# Substitutions in an antibody Fv against a transthyretin-like protein

The target is a transthyretin-like family protein from Spiruromorpha.

Target sequence: MRKQSFEIHGQFMCGEKPLHRAAIELWDDERSLLKSIIYILMQRRGPNDAYLARTNTNEYGEFTINATYQSETKVNPYIYVYHRCDADELPISKSRPKFKLWRTFVVKIPEKYVYDGDQALQQFDLGVYNLQFQFAVNFFFLSNNVKLI

Starting Fv: VH: DVQLQESGPSLVKPSQTLSLTCSVTGDSITSDSWSWIRKFPGNRLEYMGYVFTEERTHYNPSLKSRISITRDTSKNQYYLDLNSVTTEDTATYYCANLDKGYWGQGTLVTVSA VL: DIVLTQSPATLSVTPGNSVSLSCRASQSIDEYLHWYQQKSHESPRLLIKYADELESGIPSRFRGRGRGTRFRLSINSVETEDFGMYFCQQAYGLTRTFGGGTKLEIK

Computed backbone of the complex, before any changes:
Amino acid sequence: MRKQSFEIHGQFMCGEKPLHRAAIELWDDERSLLKSIIYILMQRRGPNDAYLARTNTNEYGEFTINATYQSETKVNPYIYVYHRCDADELPISKSRPKFKLWRTFVVKIPEKYVYDGDQALQQFDLGVYNLQFQFAVNFFFLSNNVKLI
Amino acid sequence: DVQLQESGPSLVKPSQTLSLTCSVTGDSITSDSWSWIRKFPGNRLEYMGYVFTEERTHYNPSLKSRISITRDTSKNQYYLDLNSVTTEDTATYYCANLDKGYWGQGTLVTVSA
Amino acid sequence: DIVLTQSPATLSVTPGNSVSLSCRASQSIDEYLHWYQQKSHESPRLLIKYADELESGIPSRFRGRGRGTRFRLSINSVETEDFGMYFCQQAYGLTRTFGGGTKLEIK
């Protein structure tokens, strides 16, 4: 069993406005390489992936998330992001009107930012992203939780 | 229990650099954004900027040519440097975490010849 | 910059009476308006976040309301410890701005 650590920083915007209360989940992809590629291309969590940590963006749209995790092999971390940038235009369920659609996407963490031991020696800085961007195929999550903290 | 404490000179001459330190106890500065705010005579508050990481800072546009906010995570401290001060920079300076509502006690800095 | 205009500049009140302080924003800031109290020689104390969310440890006689451009802080049955300065602060953009303050003083 290898103890491995990693830390990610980033900032999300919606246009020029900081994107407050976007949700970020940190997961380990415990699948084979081929299955990992398929789920990443589909912008989805795998059904057996390990949940590691969660945070939200602050009033500046910033977040920090980290974990130390033990596995027999090198971990393959990714973040799963939920947000409501430009989401008010999305349809509302008639049967569950308190639930709203959240836009979602997945970002793989580069292997070089995964470190042996209790401490990440270098953090992965995701940078600044304007989450108004669109994928060719978009994914959504239905939730009634307007504030995820 | 989280505490912020400002330290530095109380008197600075015009054209010099004003340098202040904020010491943070009870929380790590690596996981959040940490700000400097100043209060002028007459009770006007001005946001100066914040530091999130060494490469991710934000400065009030009114100060951007003169201000630098940095941090030292090993000491759990962050710093204000304000260049080329004038008497109009005389104010009480606060370090703060605006998102969590933590403020230091404030330190009066007077700029005079 | 988003300008916050507080009124009145000074409000005189007899303890036991209720008051309402106003903060107006130059553009819509949704709910991203916070209220602070500052007494002489003290640092600001956060009272309310997001227009109406009372911070832990703040007495229930304080109440915030508003959204968009118009916000109010109400103090029901003012107590002697409530006198001092009150500031609003917007958290809508990256550059925070503060109102000019309202001084609450004993009548």
């Amino acid at each position: 069993m290898r103890k491995q650590s990693f830390e990610i920083h980033g900032q999300f915007m919606c246009g020029e406005k900081p994107l407050h209360r976007a949700a970020i989940e940190l997961w380990d992809d415990e699948r084979s390489l081929l299955k990992s590629i398929i789920y990443i291309l589909m912008q989805r969590r795998g059904p057996n992936d390990a949940y590691l940590a969660r945070t939200n963006t602050n009033e500046y749209g910033e977040f920090t998330i980290n974990a130390t995790y033990q596995s027999e092999t090198k971990v393959n971390p990714y973040i799963y992001v939920y947000h409501r940038c430009d989401a008010d235009e999305l349809p509302i369920s008639k049967s569950r009107p308190k639930f709203k659609l959240w836009r979602t996407f997945v970002v793989k963490i580069p292997e070089k930012y995964v470190y042996d031991g209790d401490q990440a020696l270098q953090q992965f800085d995701l940078g600044v992203y304007n989450l108004q961007f669109q994928f060719a195929v978009n994914f959504f999550f239905l939730s009634n939780n307007v504030k995820l903290i | 229990d989280v505490q912020l404490q400002e330290s530095g000179p109380s008197l600075v001459k015009p054209s010099q650099t004003l340098s202040l330190t904020c010491s943070v106890t009870g929380d790590s500065i690596t996981s959040d954004s940490w700000s400097w705010i100043r209060k002028f005579p007459g009770n006007r508050l001005e946001y100066m900027g914040y530091v999130f990481t060494e490469e991710r800072t934000h400065y009030n546009p009114s100060l951007k040519s003169r201000i630098s906010i940095t941090r030292d995570t090993s000491k759990n401290q962050y710093y204000l440097d304000l260049n080329s001060v004038t008497t109009e920079d005389t104010a009480t300076y606060y370090c703060a975490n605006l998102d969590k509502g933590y403020w230091g006690q404030g330190t009066l800095v007077t700029v005079s010849a | 910059d988003i300008v916050l205009t507080q009124s009145p500049a000074t409000l005189s009140v007899t303890p036991g009476n209720s008051v309402s302080l106003s903060c107006r924003a130059s553009q819509s800031i949704d709910e991203y308006l916070h209220w602070y109290q500052q007494k002489s020689h003290e640092s600001p104390r956060l009272l309310i976040k997001y227009a109406d969310e009372l911070e832990s440890g703040i007495p229930s006689r304080f109440r915030g309301r508003g959204r968009g451009t118009r916000f109010r802080l109400s103090i029901n049955s003012v107590e002697t410890e409530d006198f001092g300065m009150y500031f609003c602060q917007q958290a809508y953009g990256l550059t925070r701005t503060f109102g000019g303050g309202t001084k609450l003083e004993i009548k």

All structures and binding effects described here are computed, not measured.

## 1. Mutant H:E55I

In CDR-H2, H:Glu55 lies near the like-charged Asp125 of the target. (H: and L: mark the antibody's heavy and light chains, each numbered sequentially; target residues have no prefix.) With isoleucine here, predicted binding is essentially unchanged, and the starting design remains the current lead.

H:Ile55 only grazes Asp125, and neighboring contacts with Phe63 and Val128 disappear. Any relief from repulsion appears small or offset.

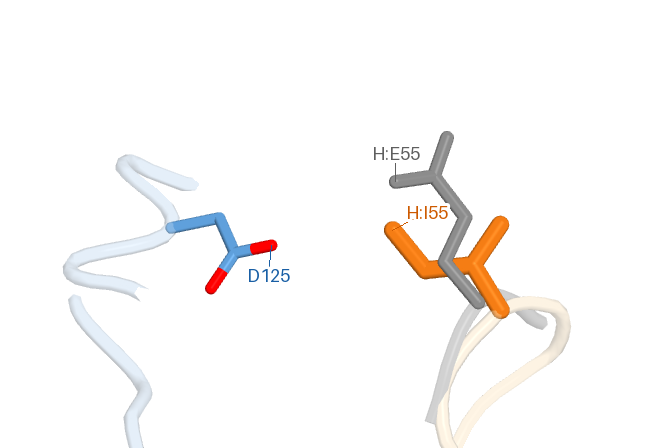
H:E55I near Asp125, with the old side chain gray, the new one orange and the target blue. The close-ups each come from a single predicted structure, whose polar contacts are dashed; only those that persist from model to model count as bonds in the text.

## 2. Mutant H:S33R/L:Y50H

H:Ser33 rests against Tyr60 and hydrogen-bonds to Glu62, while L:Tyr50 contacts and hydrogen-bonds to His20 and Glu59. The mutant underperforms badly in silico and is dropped.

No reliable complex emerges. Arginine may crowd the serine's site, or histidine may fall short of the tyrosine's partners.

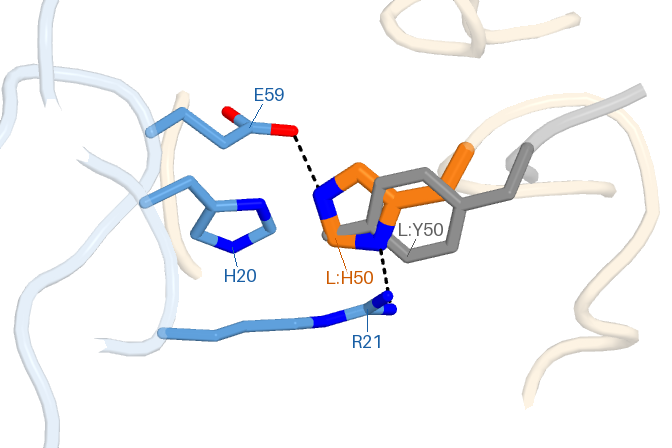
L:Y50H with the target's His20, Arg21 and Glu59.

## 3. Mutant L:E53W

L:Glu53, in CDR-L2, just brushes Lys147. The tryptophan mutant is predicted to bind about as tightly as the current lead, so glutamate stays.

The indole lies against Arg21 and Lys147, and H:Asp99 gains contacts, but L:Tyr50 loses its hydrogen bond to Glu59. Gains and losses may cancel.

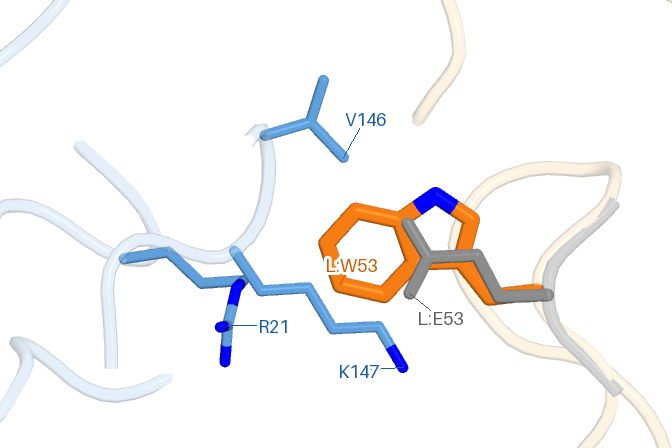
L:E53W beside the target's Arg21, Val146 and Lys147, with the old binder laid onto the new pose.

## 4. Mutant H:T53Y/L:L94P

H:Thr53 touches His9, and L:Leu94 of CDR-L3 sits against Pro18 and Tyr60. This mutant is predicted to bind far more weakly, and neither substitution is kept.

Its placement on the target is uncertain. Proline could distort CDR-L3 and remove nonpolar contact, or tyrosine could be too bulky beside His9.

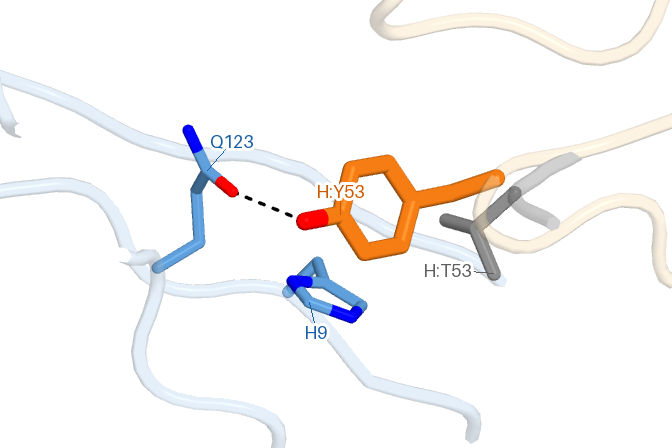
H:T53Y with the target's His9 and Gln123.

## 5. Mutant H:S31T/L:D30Y

H:Ser31 of CDR-H1 scarcely reaches Thr64, whereas L:Asp30 of CDR-L1 forms a salt bridge with Lys17. In silico, the pair underperforms by a wide margin and is discarded.

There is no dependable structure to inspect. Losing a negative charge near Lys17 is a plausible cause, though threonine's branched side chain may contribute.

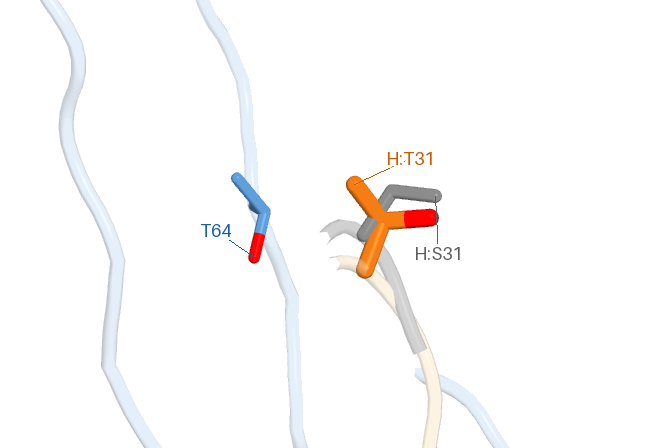
H:S31T next to the target's Thr64.

## 6. Mutant H:Y50L

H:Tyr50 of CDR-H2 lies against Tyr60 and Glu62 and hydrogen-bonds to the latter. With leucine in its place, the Fv is predicted to bind much more weakly, so tyrosine stays.

Although the new contacts cannot be trusted, the loss traces to this substitution alone. Leucine has neither the flat ring nor the hydroxyl, and one or both probably matter.

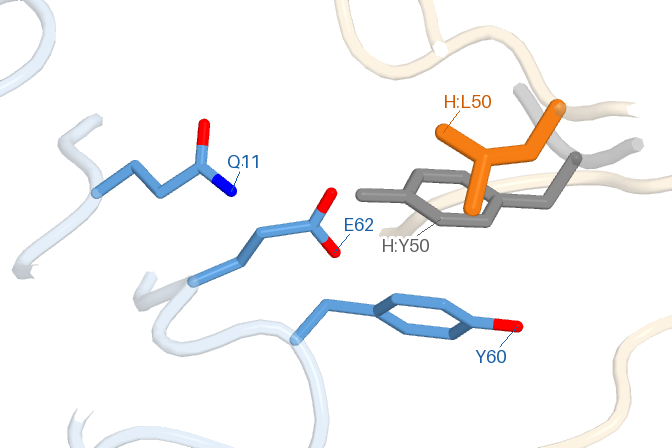
H:Y50L among the target's Gln11, Tyr60 and Glu62.

## 7. Mutant L:Y92F/L:L94N

Within CDR-L3, L:Tyr92 leans on Lys17 and L:Leu94 on Pro18 and Tyr60. The mutant greatly underperforms the current lead in silico and is set aside.

Its binding mode is unresolved. Polar asparagine may suit the proline and tyrosine rings poorly, but an effect of the missing hydroxyl at L:92 cannot be excluded.

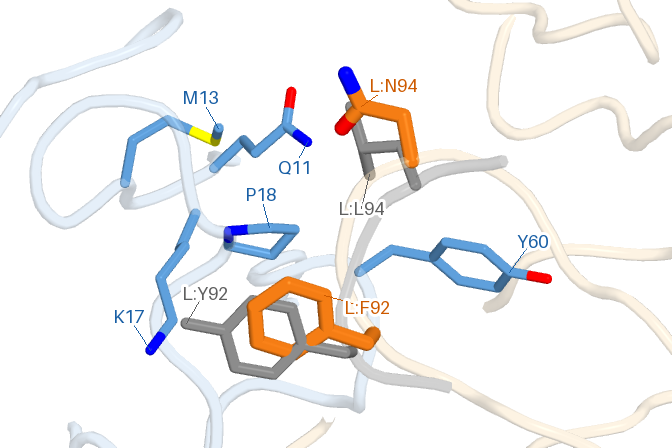
L:Y92F/L:L94N with target residues including Lys17, Pro18 and Tyr60.

## 8. Mutant H:T30N/H:S35R

In CDR-H1, H:Thr30 makes glancing contact with His9 and Thr64, as H:Ser35 does with Tyr60. The resulting Fv is predicted to bind far more weakly and goes no further.

No convincing arrangement is found. H:35 typically lies near the junction of the variable domains, where arginine may not fit, though its effect is not isolated here.

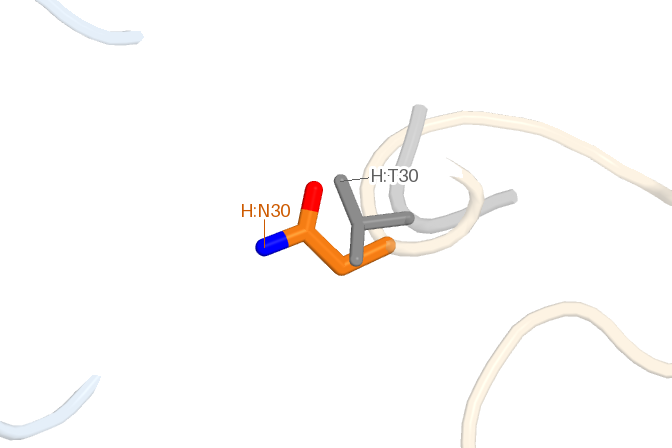
H:T30N, with no target residue close enough to be drawn.

## 9. Mutant L:Y92D

Aspartate replaces the L:Tyr92 ring that rests on Lys17. This mutant outperforms the starting design in silico and becomes the current lead, carrying L:Y92D forward.

L:Asp92 keeps the contact with Lys17 and adds a salt bridge, so charge pairing is the likely benefit. Elsewhere, H:Ser35 gains a hydrogen bond to Tyr60 and H:Asp99 one to the Glu59 backbone. Those bonds also arise in mutants 1 and 3, respectively, without a net gain.

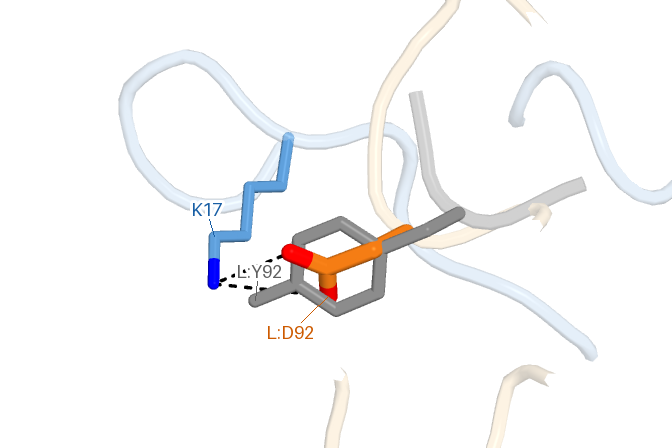
L:Y92D beside the target's Lys17.

## 10. Mutant H:D99K/L:R96P

H:Asp99 of CDR-H3 contacts Asn58 and the like-charged Glu59. L:Arg96 forms a salt bridge with Glu59 and touches Tyr60, and both antibody residues hydrogen-bond to the Glu59 backbone. The mutant is predicted to bind more weakly, leaving the current lead in place.

H:Lys99 touches Asn58 and bonds to the Asn56 backbone instead of pairing with Glu59, while L:Pro96 retains only the Tyr60 contact. Giving up the bonds to Glu59 probably costs more than removing the repulsion returns.

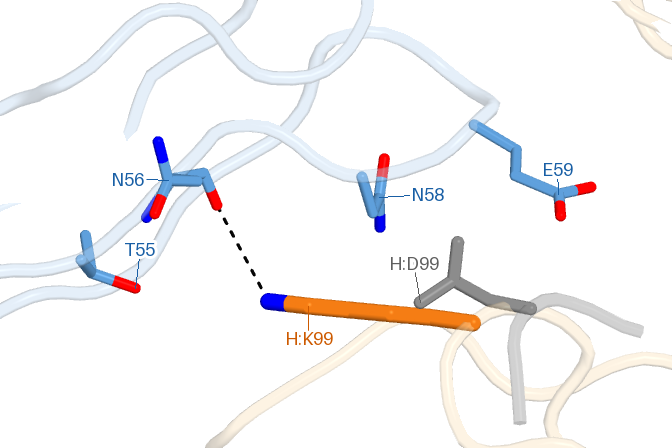
H:D99K with the target's Thr55, Asn56, Asn58 and Glu59.

## 11. Mutant H:F52E

The ring of H:Phe52, in CDR-H2, lies against Glu62. The glutamate version underperforms severely in silico, and phenylalanine is retained.

The Fv cannot be placed with confidence. The substitution likely removes a broad packing surface while bringing a negative charge up to Glu62.

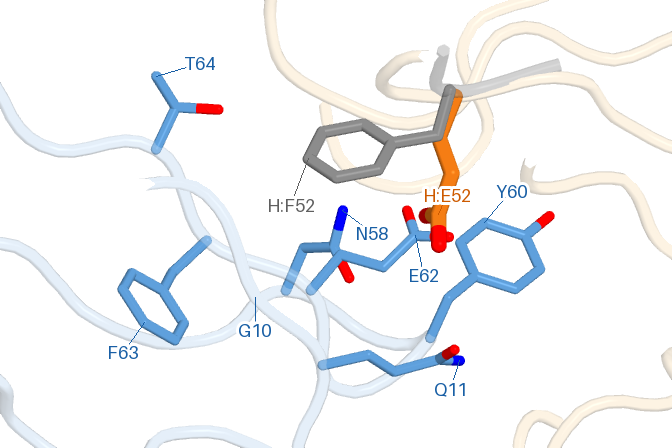
H:F52E laid onto the earlier design's pose, near target residues including Tyr60, Glu62 and Phe63.

## 12. Mutant H:S31N/H:S35D

In the current lead, H:Ser31 skims Thr64 and H:Ser35 hydrogen-bonds to Tyr60. The mutant is predicted to bind more tightly, so both substitutions join L:Y92D in the current lead.

H:Asn31 now settles against Thr64, and H:Asp35 both packs against Tyr60 and hydrogen-bonds to it, as does framework residue H:Tyr47. H:Tyr50 gains a bond to Gln11, while H:Ser33 loses its bond to Glu62. Slightly longer polar side chains may close gaps here, but neither substitution can be credited alone.

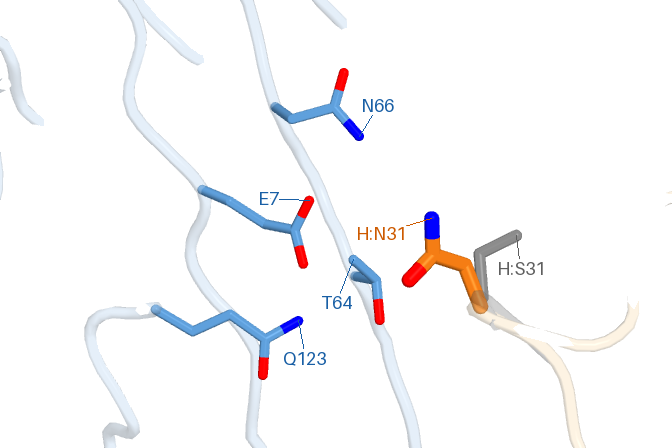
H:S31N with the target's Glu7, Thr64, Asn66 and Gln123.

## 13. Mutant L:G93R/L:L94M

L:Gly93 hardly meets Pro18, while L:Leu94 nestles against Met13, Pro18 and Tyr60. In silico, the mutant is about level with the current lead and is not adopted.

L:Met94 keeps the leucine's partners, consistent with a site that accepts nonpolar side chains of similar size. L:Arg93 reaches Lys17, but their like charges may offset the added contact.

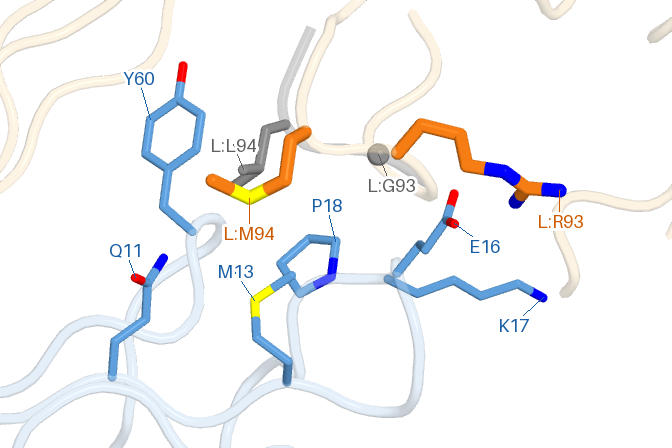
L:G93R/L:L94M with target residues including Met13, Lys17, Pro18 and Tyr60.

## 14. Mutant H:E54R/H:D99E

H:Glu54 has no consistent target contact; H:Asp99 lies against Asn58 and Glu59 and bonds to the latter's backbone. The pair underperforms in silico, and the current lead stands.

H:Arg54 reaches His9. H:Glu99 keeps the backbone bond and the nearby like charge but no longer packs against Glu59. H:Asp35 also loses its packing with Tyr60, and H:Arg56 its salt bridge to Glu62. Either longer side chain might nudge the interface out of alignment.

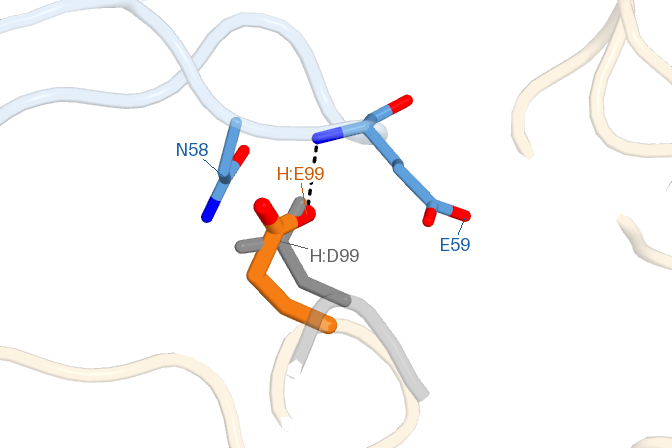
H:D99E beside the target's Asn58 and Glu59.

## The final design and what the predictions favor

The best design is H:S31N/H:S35D/L:Y92D, reached with mutant 12. It is predicted to bind much more tightly than the starting Fv, with moderate confidence in the modelled interface.

Final Fv: VH: DVQLQESGPSLVKPSQTLSLTCSVTGDSITNDSWDWIRKFPGNRLEYMGYVFTEERTHYNPSLKSRISITRDTSKNQYYLDLNSVTTEDTATYYCANLDKGYWGQGTLVTVSA VL: DIVLTQSPATLSVTPGNSVSLSCRASQSIDEYLHWYQQKSHESPRLLIKYADELESGIPSRFRGRGRGTRFRLSINSVETEDFGMYFCQQADGLTRTFGGGTKLEIK

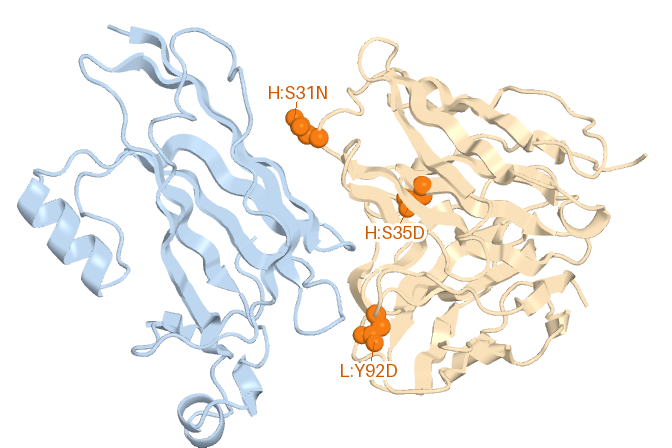
The final complex, with the target pale blue, the binder pale orange and side chains that differ from the start as orange spheres.

The predictions favor a binder built around the target's Asn58 to Glu62 stretch. Tyr60 is surrounded by aromatic H:Tyr47 and H:Tyr50, nonpolar L:Leu94, and compact, polar H:Ser33 and H:Asp35. That aspartate is favored together with H:Asn31, which meets Thr64. Single substitutions support keeping the rings of H:Tyr50 and H:Phe52 against Glu62.

Around this core, the models favor complementary partners: aspartate at L:92 for Lys17, basic or hydrogen-bonding L:Lys49, L:His34 and L:Arg96 for Glu59, H:Arg56 for Glu62 and Asp125, and aromatic L:Tyr32 and L:Tyr50 for His20. H:Asp99 appears worth keeping despite its charge.

The clearest things to avoid are leucine at H:50 and glutamate at H:52. Paired substitutions also cast doubt on arginine at H:33 or H:35, proline or asparagine at L:94, and removal of L:Asp30 or L:Arg96. Hydrophobic replacements at H:55 and L:53 bring no predicted advantage.